# Mutating a minibinder against a DUF4136 protein

The target is a DUF4136 domain-containing protein from a Verrucomicrobiota bacterium. Its binding site is a surface of beta strands and adjoining loops that mixes nonpolar, polar and charged residues.

Target sequence: MKRALVRVVILAIVYAETHLAFAADKLDLSTIITKSDAEAILGERVNDPKVSNKRDADGYDSSFQYYTEKMDKSLLFDVSHFAPEKMTAKQRFSVLGSAENKLEPIQGIGEKAAFIERGSGSDITHTTILYVLKGNAIVTVGMAGITDPNAALEQEKTIASKILARL

Starting binder, 79 residues: MDDEAREEVKEQFRRFLEFFERNDDYFEDDDEEPFGSFSYSFVRDLFDLLDFARSNGIVDEEELEKALRIIFRFLFYPR

Backbone model:
């Protein structure tokens, strides 16, 4: 393996982010999908969730991420609220697709919804993500280490619907 | 893999893990440009590198778990 490739990858990641974190958001996603729910969804024991809550002038973001104890699967669910004078959720939703990330429209949930599947088979990086637009928020639900993208989508829609009920 | 290359890969992974641990709650909006782009192919390359490192005894189980948490996080933020 070439040293130059490893260095470029790691340096790119190291330079990625700087931030200020302020007061935590009071949207409580912990009551929507519990650790025991995540275990039923993923079919395995999970670790305690990774929780992130951020609020700034651009809006706020609240996310939970579960990892299986085996570290072969993960579940993310997230709500992003946008400050409309900077960028609306609708504007953000409209630019989610790309040549690499082709969106499949999903009917019957939120104002608009879109689904991405990346990878295939039993690959640990086989990932699905559901984005749902409602009002000035985007709900994101993702699963990694999946084997059946249709089953994953149905689980993601169930989680997203629970989150949408609290918005 | 020779010993110098092995040690350099190990040191780069250690620095990567330390950086991410100090900043793991940090997700800026999409103002960041693509030296922070996280395409699926980029994340797969990271996973392949980690799998190679594990197979060659370069990373231990604690380092492996930390790196996998990072990979799973990147899979969901394709910016």
């Amino acid at each position: 393996m070439k040293r130059a490739l490893v260095r470029v990858v790691i340096l790119a990641i190291v330079y990625a982010e700087t931030h200020l974190a302020f007061a935590a958001d009071k949207l409580d996603l912990s009551t929507i999908i519990t650790k025991s729910d995540a275990e039923a969804i993923l079919g395995e024991r999970v670790n305690d969730p990774k929780v992130s809550n951020k609020r700034d002038a651009d809006g706020y973001d609240s996310s939970f991420q579960y990892y299986t104890e085996k570290m072969d699967k993960s579940l993310l669910f997230d709500v992003s609220h946008f400050a409309p004078e900077k960028m609306t959720a609708k504007q953000r939703f409209s630019v989610l697709g790309s040549a690499e990330n082709k969106l499949e429209p999903i009917q019957g949930i939120g104002e608009k919804a879109a689904f991405i599947e990346r990878g295939s088979g039993s690959d640990i990086t086989h990932t699905t993500i559901l984005y749902v637009l409602k009002g000035n928020a985007i709900v994101t639900v993702g699963m990694a280490g999946i084997t059946d993208p249709n089953a994953a989508l149905e689980q993601e829609k169930t989680i997203a619907s629970k989150i949408l009920a609290r918005l | 893999m020779d010993d110098e290359a092995r040690e350099e890969v190990k040191e780069q992974f250690r620095r990567f893990l330390e950086f991410f641990e100090r900043n793991d709650d940090y997700f800026e909006d999409d103002d960041e440009e693509p030296f922070g782009s996280f395409s699926y192919s980029f994340v797969r390359d990271l996973f392949d590198l980690l799998d190679f490192a594990r197979s060659n005894g370069i990373v231990d189980e604690e380092e492996l778990e930390k790196a996998l948490r990072i990979i799973f996080r990147f899979l969901f933020y394709p910016r």

Every structure and binding effect described here is computed, not measured.

At the start, the binder's third helix lays Phe72 against target Tyr67, Met71 and Ile124, and Phe76 against target Leu76 and the strand from Gly142 to Ala144. From its second helix, Tyr40 and Phe47 reach the target loop around Thr125. Each mutant is made from, and compared with, the best design so far, called the incumbent. Mutations are always in the binder.

## The binder's tail and third helix

Q: Is predicted binding lower or higher after Glu33 to Pro, Tyr77 to Arg and Arg79 to Gln?

A: Much lower, and the starting design stays. In the binder's tail, Tyr77 grazes target Ser63 and Leu76, and Arg79 lies near the like-charged target Arg92. Loop residue Glu33 has no steady partner. The mutant cannot be placed reliably, so its contacts cannot show which mutation is responsible.

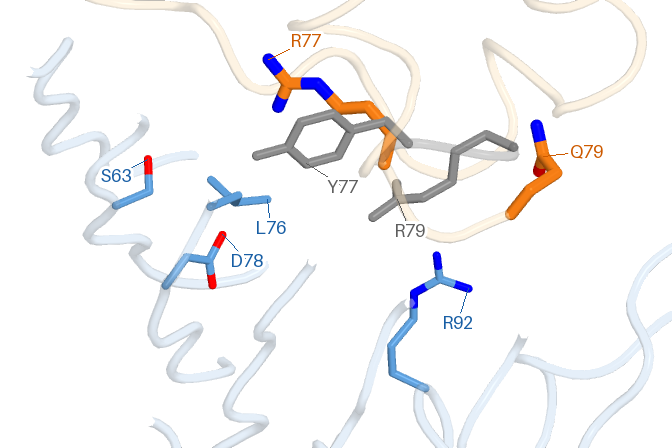
Arg79 to Gln and Tyr77 to Arg, with old side chains in gray, new ones in orange, and target Ser63, Leu76, Asp78 and Arg92 in blue. Here and below, any dashes link polar atoms that lie close in one sampled model; some don't hold up in repeat predictions, and the text doesn't count them.

Q: Say we introduce Phe16 to Glu, Ser41 to Thr, Leu68 to Phe and Phe74 to Leu. Gain, loss, or no real change in binding?

A: A predicted loss, with no dependable placement. Only Leu68 has a steady contact beforehand, with target Met71. A larger ring may fit poorly there, or the other mutations may disturb the binder's own fold.

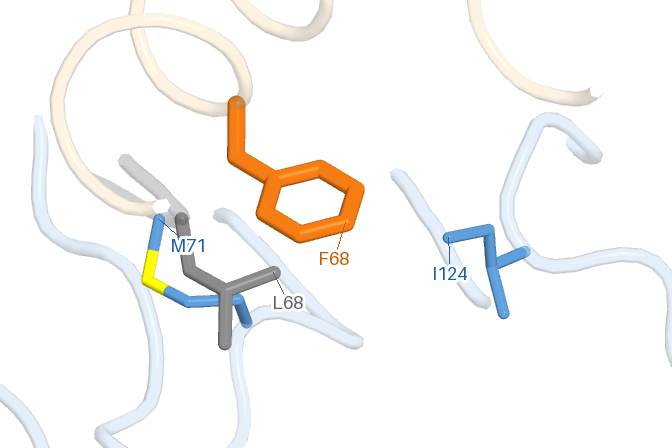
Leu68 to Phe beside target Met71 and Ile124.

Q: In which direction do Glu28 to Asp, Phe47 to Lys and Phe76 to Leu push binding?

A: Upward in the prediction, making this the new incumbent. The binder shifts, and its smaller Leu76 keeps target Ser74, Leu76 and Gly142 to Ala144 while releasing Gln65, Thr127 and Ile129. Lys47 still rests on target Ile124 and Thr125, suggesting that its hydrocarbon stem can replace a ring. Asp28 gains a backbone hydrogen bond to target Lys54. Any of these changes could contribute.

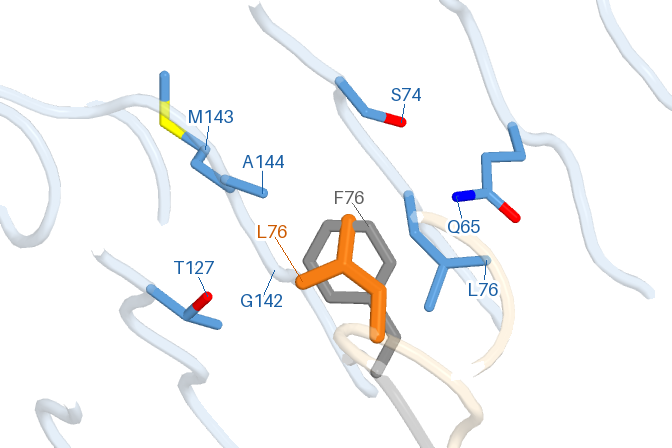
Phe76 to Leu among target Gln65, Ser74, Leu76, Thr127 and Gly142 to Ala144.

Q: Is binding lower or higher after Asp31 to Glu, Glu33 to Val and Leu76 to Pro?

A: Far lower, by prediction, and no convincing complex emerges. Neither loop residue has a steady partner in the incumbent, whereas binder Leu76 sits on the target's strands. Proline lacks the backbone hydrogen used in helical bonding and may distort this end of the third helix.

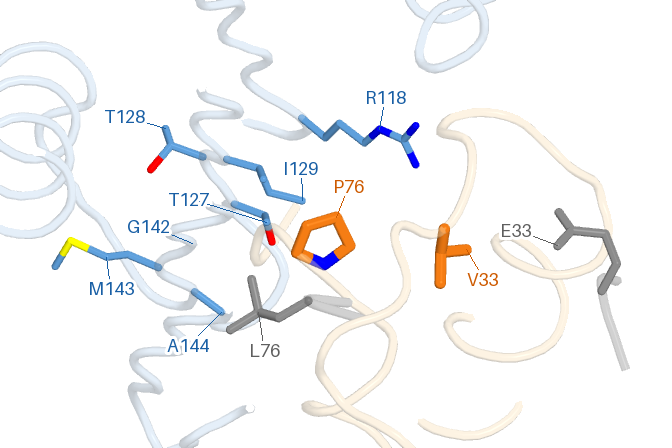
Leu76 to Pro and Glu33 to Val, overlaid on the earlier pose, with target Thr127, Ile129 and Gly142 to Ala144.

Q: Suppose we make Phe72 to Tyr and Arg79 to Lys. Gain, loss, or no real change?

A: A loss in modelled binding. Tyr72 adds hydrogen bonds to the backbone of target Met71, Asp72 and Lys73, but the binder moves and this position loses its backbone bond to target Gln65. Lys79 ends up near the positive target Arg118. The new bonds may not repay the cost of burying a hydroxyl.

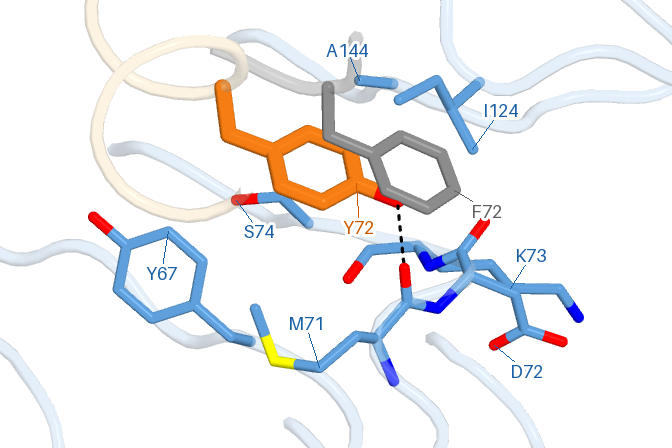
Phe72 to Tyr with target Tyr67, Met71 to Ser74, Ile124 and Ala144.

Q: Which way do Phe16 to Leu, Phe72 to Met, Arg73 to Trp and Arg79 to Gln push binding?

A: Upward, as computed, and all are carried forward. Flexible Met72 keeps most of the ring's partners and the backbone bond to target Gln65. Trp73 leans on target Leu76, whereas arginine only brushes the surface. Gln79 replaces a likely repulsion from target Arg92 with a backbone hydrogen bond, and Leu16 stays off the interface. In the shifted complex, binder Lys47 also forms a salt bridge with target Asp123. No single mutation can claim the gain.

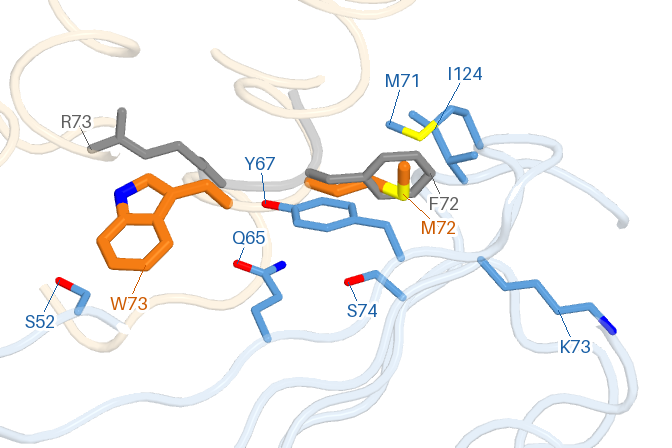
Phe72 to Met and Arg73 to Trp, overlaid in the new pose, with target Gln65, Tyr67, Met71 and Ile124.

## The binder's acidic loop and neighbouring helices

Q: Is predicted binding lower or higher after Gln12 to His and Asp30 to Gly?

A: Neither; it is essentially the same, and the incumbent stays. Binder position 12 has no steady partner either way, and position 30 merely goes from skimming target Val51, Asn53 and Lys54 to skimming Lys50. The backbone bond from binder Gln79 to target Arg92 disappears at no evident cost.

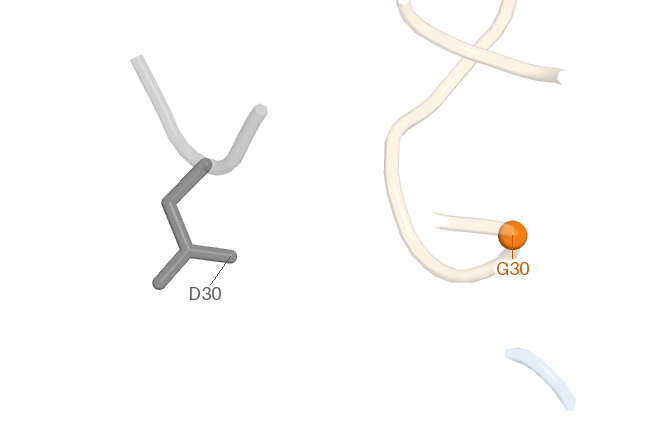
Asp30 to Gly, with no target residue near enough to draw.

Q: Say we introduce Glu8 to Tyr, Asp28 to Glu, Glu32 to Lys and Tyr40 to Trp. Gain, loss, or no real change?

A: A large predicted loss. Trp40 still lies against target Arg118 and Thr125 but lacks tyrosine's hydrogen bonds to the backbone of target Gly119 and Thr125. The binder shifts, and its Met72 leaves target Ile124. These losses plausibly outweigh a new salt bridge from Glu28 to target Lys50. Binder Tyr8 and Lys32 make little or no contact.

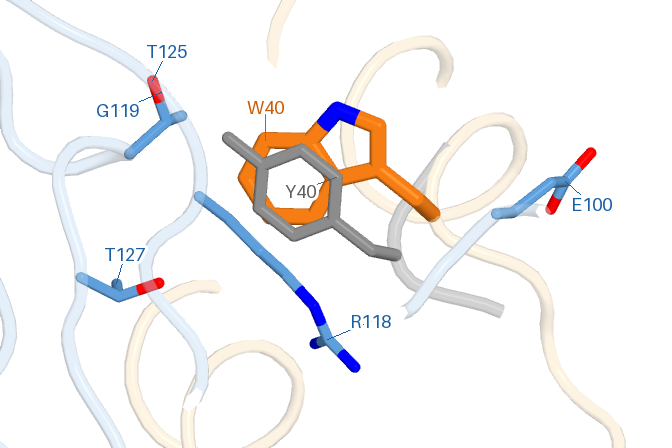
Tyr40 to Trp near target Glu100, Arg118, Gly119, Thr125 and Thr127.

Q: In which direction do Glu8 to Lys, Glu33 to Met, Phe35 to Leu and Leu76 to Asp push binding?

A: Steeply downward in the model, leaving the binder's position uncertain. Binder Leu76 covers a largely nonpolar patch that includes target Leu76, Ile129 and Ala144, where burying a charge should be costly. Replacing Glu33, which now rests on target Lys54, may add to the damage.

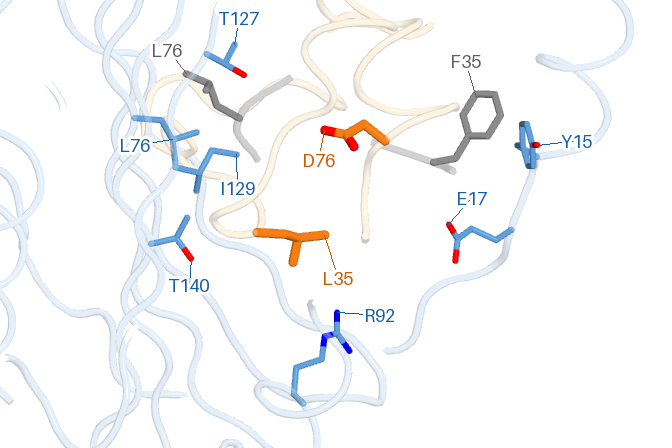
Leu76 to Asp and Phe35 to Leu, overlaid on the earlier pose, with target Leu76, Thr127, Ile129 and Thr140.

Q: Is binding lower or higher after Glu33 to His and Leu76 to Gln?

A: It is predicted to be much lower, with no trustworthy arrangement of the pair. Glutamine is neutral, so polarity alone may be enough to spoil the nonpolar fit at binder position 76. However, Glu33 again changes alongside it, and the effects cannot be separated.

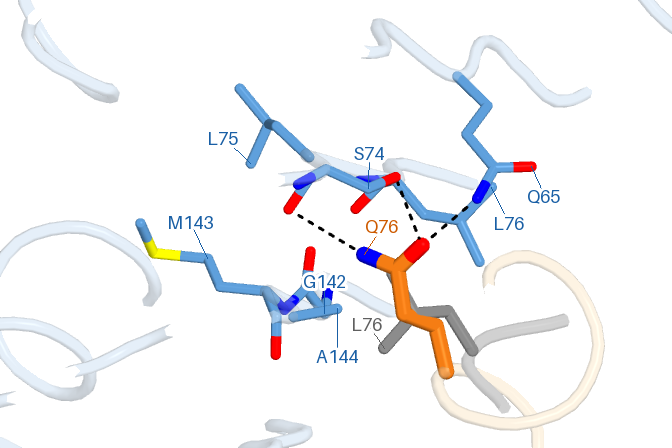
Leu76 to Gln with target Gln65, Ser74 to Leu76 and Gly142 to Ala144.

Q: Suppose we make Asp31 to Phe, Glu33 to Leu, Arg69 to Gly and Pro78 to Asn. Gain, loss, or no real change?

A: A heavy computed loss, and the mutant finds no clear seat. In the incumbent, Arg69 lies on target Tyr67 and Pro78 on target Asp78 and Thr140. Glycine removes a side chain and may loosen the third helix, while the loop mutations strip negative charge from beside target Lys54.

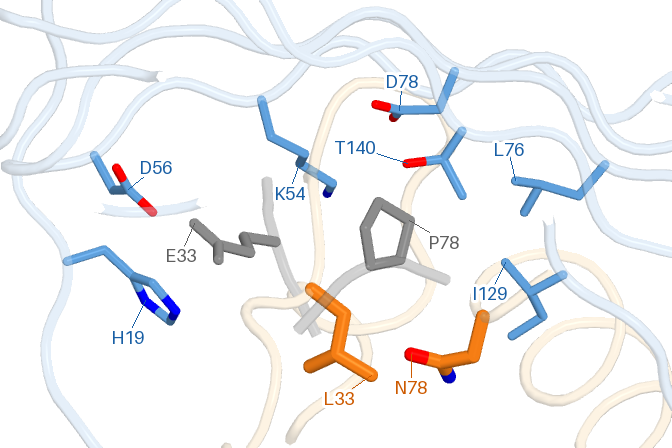
Pro78 to Asn and Glu33 to Leu, overlaid on the earlier pose, with target Lys54, Asp78, Ile129 and Thr140.

Q: Which way do Glu8 to Ile, Glu33 to Lys, Tyr40 to Phe and Arg69 to Trp push binding?

A: Sharply downward, by prediction. The new contacts cannot be read reliably, but Phe40 lacks the hydroxyl that can bond to the backbone of target Gly119 and Thr125. Lys33 may also repel target Lys54, and Trp69 may crowd target Tyr67.

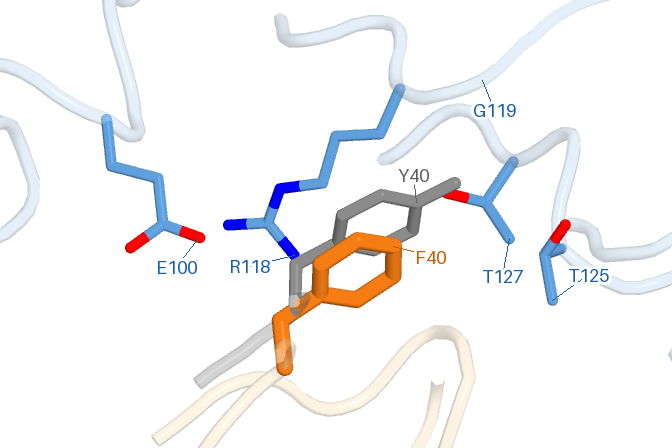
Tyr40 to Phe, overlaid on the earlier pose, with target Arg118, Gly119 and Thr125.

Q: Is predicted binding lower or higher after Asp30 to Tyr, Asp31 to Gly, Pro34 to Val and Lys47 to Gln?

A: Far lower, with no well-defined complex. Neutral Gln47 cannot keep the salt bridge to target Asp123. The original loop residues touch the target lightly at most, but replacing them could alter the loop's shape and its attraction to target lysines.

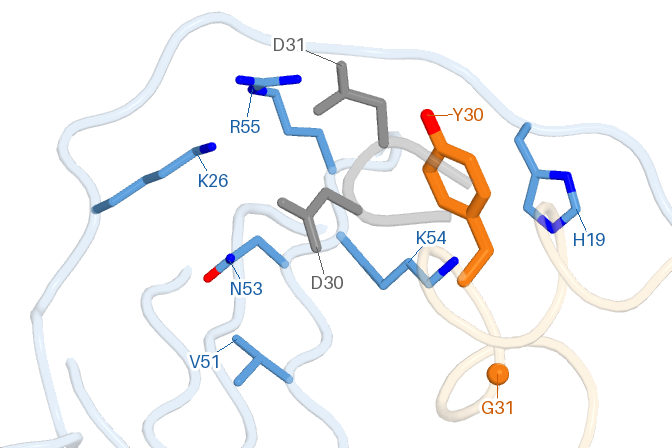
Asp30 to Tyr and Asp31 to Gly, overlaid on the earlier pose, with target Val51, Asn53, Lys54 and Arg55.

## The target's strands around Lys50 and Gln65

Q: Say we introduce Phe27 to Met, Asp29 to Gln and Phe52 to Tyr. Gain, loss, or no real change?

A: No real change is predicted, so the incumbent stays. In the first helix, Met27 still lies against target Lys50, though without Phe27's backbone hydrogen bond. Gln29 gives up only a glancing contact with that lysine, and binder position 52 remains off the interface.

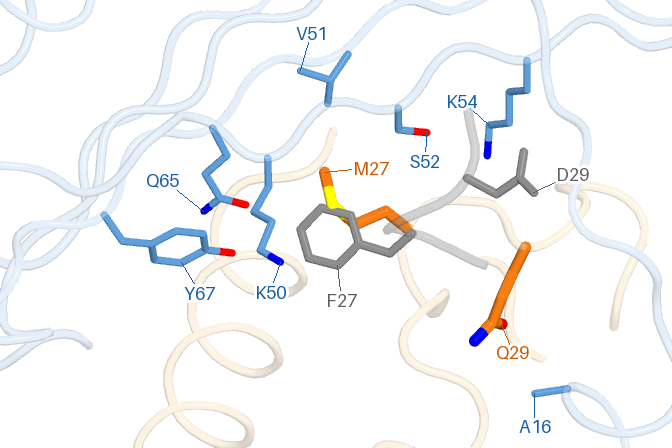
Phe27 to Met and Asp29 to Gln with target Lys50, Ser52, Gln65 and Tyr67.

Q: In which direction do Arg15 to Tyr, Phe27 to Leu and Asp28 to Glu push binding?

A: Nowhere; modelled binding stays about level, and the mutations are not kept. The binder shifts, its Leu27 and Glu28 only graze target Lys50, and its Tyr15 has no steady partner. Close contact from binder position 27 appears dispensable in this incumbent.

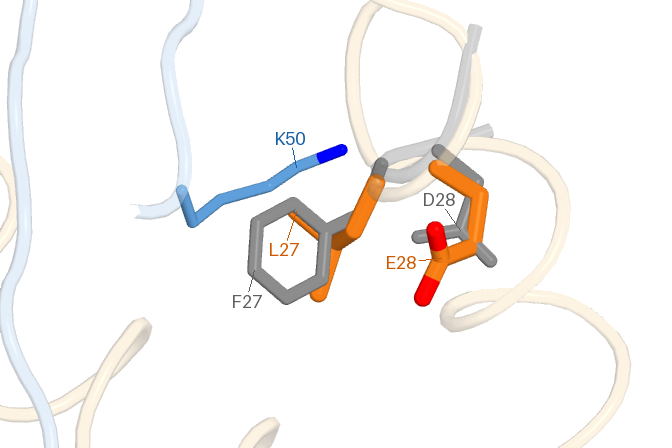
Phe27 to Leu and Asp28 to Glu, overlaid in the new pose, beside target Lys50.

Q: Is binding lower or higher after Glu65 to Lys and Tyr77 to Arg?

A: Higher in the prediction, and this mutant becomes the incumbent. Lys65 keeps its contact with target Met71 and adds a hydrogen bond to the backbone of target Glu69. Arg77 stays on target Leu76 and trades tyrosine's bond to target Asp61 for bonds to Ser63 and Gln65, which suit its long, hydrogen-donating side chain. As the binder shifts, its acidic loop gains hydrogen bonds to target Lys50 and Ser52.

Arg77 and Gln79 both appear in the first mutant, which casts suspicion on Glu33 to Pro there, although the surrounding sequence differs.

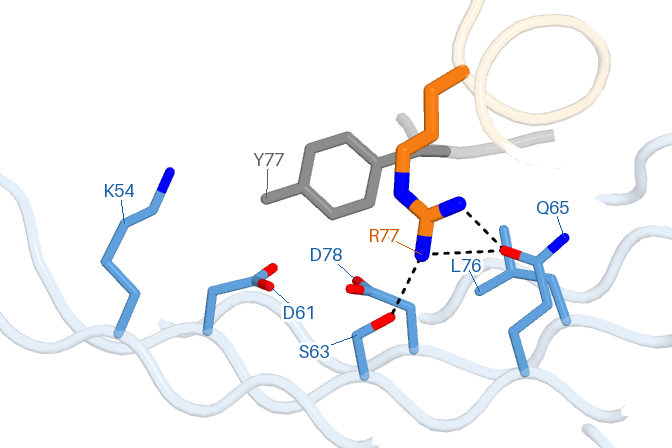
Tyr77 to Arg with target Asp61, Ser63, Gln65 and Leu76.

Q: Suppose we make Ala5 to Glu, Phe27 to Met, Glu33 to Pro and Asp60 to Ser. Gain, loss, or no real change?

A: A predicted loss. Pro33 forfeits glutamate's hydrogen bond to target Ser52 and salt bridge to target Lys54, and the loop's backbone bonds to target Lys50 vanish. Met27 only skims that lysine, whereas Phe27 rests on it and on target Tyr67. Loosening this edge is a plausible cause, though binder positions 5 and 60 could act indirectly.

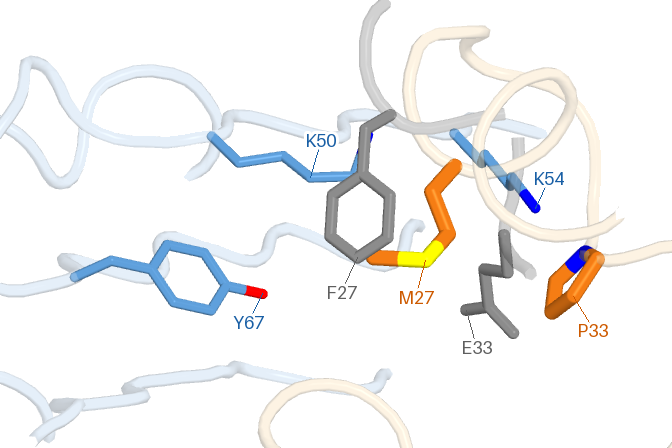
Phe27 to Met and Glu33 to Pro, overlaid in the new pose, with target Lys50, Lys54 and Tyr67.

Q: Which way do Glu4 to Lys and Asp60 to Ser push binding?

A: Downward, as computed. Neither position has a steady target contact before or after, so direct contacts do not explain the result. Elsewhere, binder Phe27 leaves target Lys50 and Tyr67, and binder Asp29 loses its backbone bond to that lysine, although neighbouring Asp28 gains a salt bridge to it.

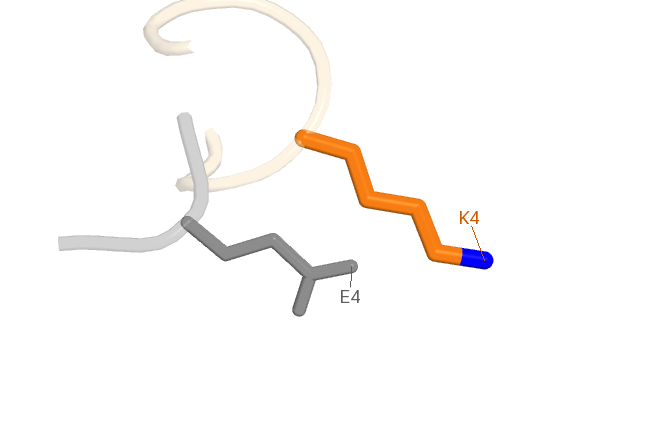
Glu4 to Lys, with no target residue close enough to show.

## The whole interface

The best design is the mutant that adds Glu65 to Lys and Tyr77 to Arg, and its predicted binding is far better than the starting design's. It also inherits Leu16, Asp28, Lys47, Met72, Trp73, Leu76 and Gln79, and its interface is modelled with confidence.

Final binder: MDDEAREEVKEQFRRLLEFFERNDDYFDDDDEEPFGSFSYSFVRDLKDLLDFARSNGIVDEEELKKALRIIMWFLLRPQ

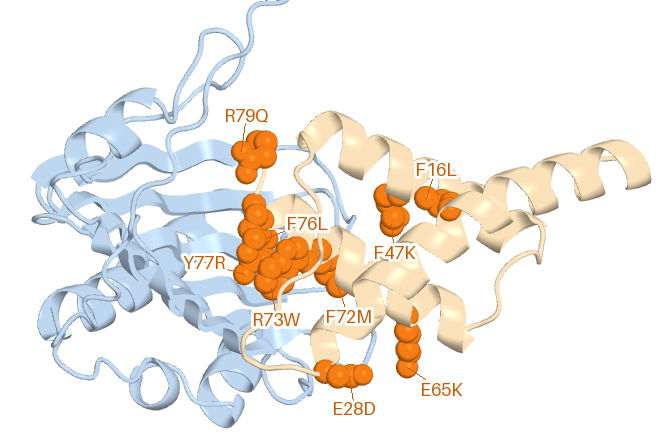
The final complex, with the target in pale blue, the binder in pale orange and side chains that differ from the start as orange spheres.

At the centre, the predictions favor nonpolar side chains on the third helix: Met72 against target Tyr67, Met71 and Ile124, and Leu76 against target Leu76 and Gly142 to Ala144. Around them, they favor matched polar partners. Binder Tyr40 bonds to the backbone of target Gly119 and Thr125, Lys47 pairs with target Asp123, Lys65 reaches the backbone of target Glu69, and Arg77 bonds to target Ser63 and Gln65. An acidic binder loop containing Glu33 lines target Lys50, Ser52 and Lys54.

Because the mutations come in groups, each preference is an inference. With that caution, the predictions favor keeping binder Glu33, Tyr40, Lys47 and Arg69, and avoiding tyrosine at position 72 and proline, aspartate or glutamine at position 76.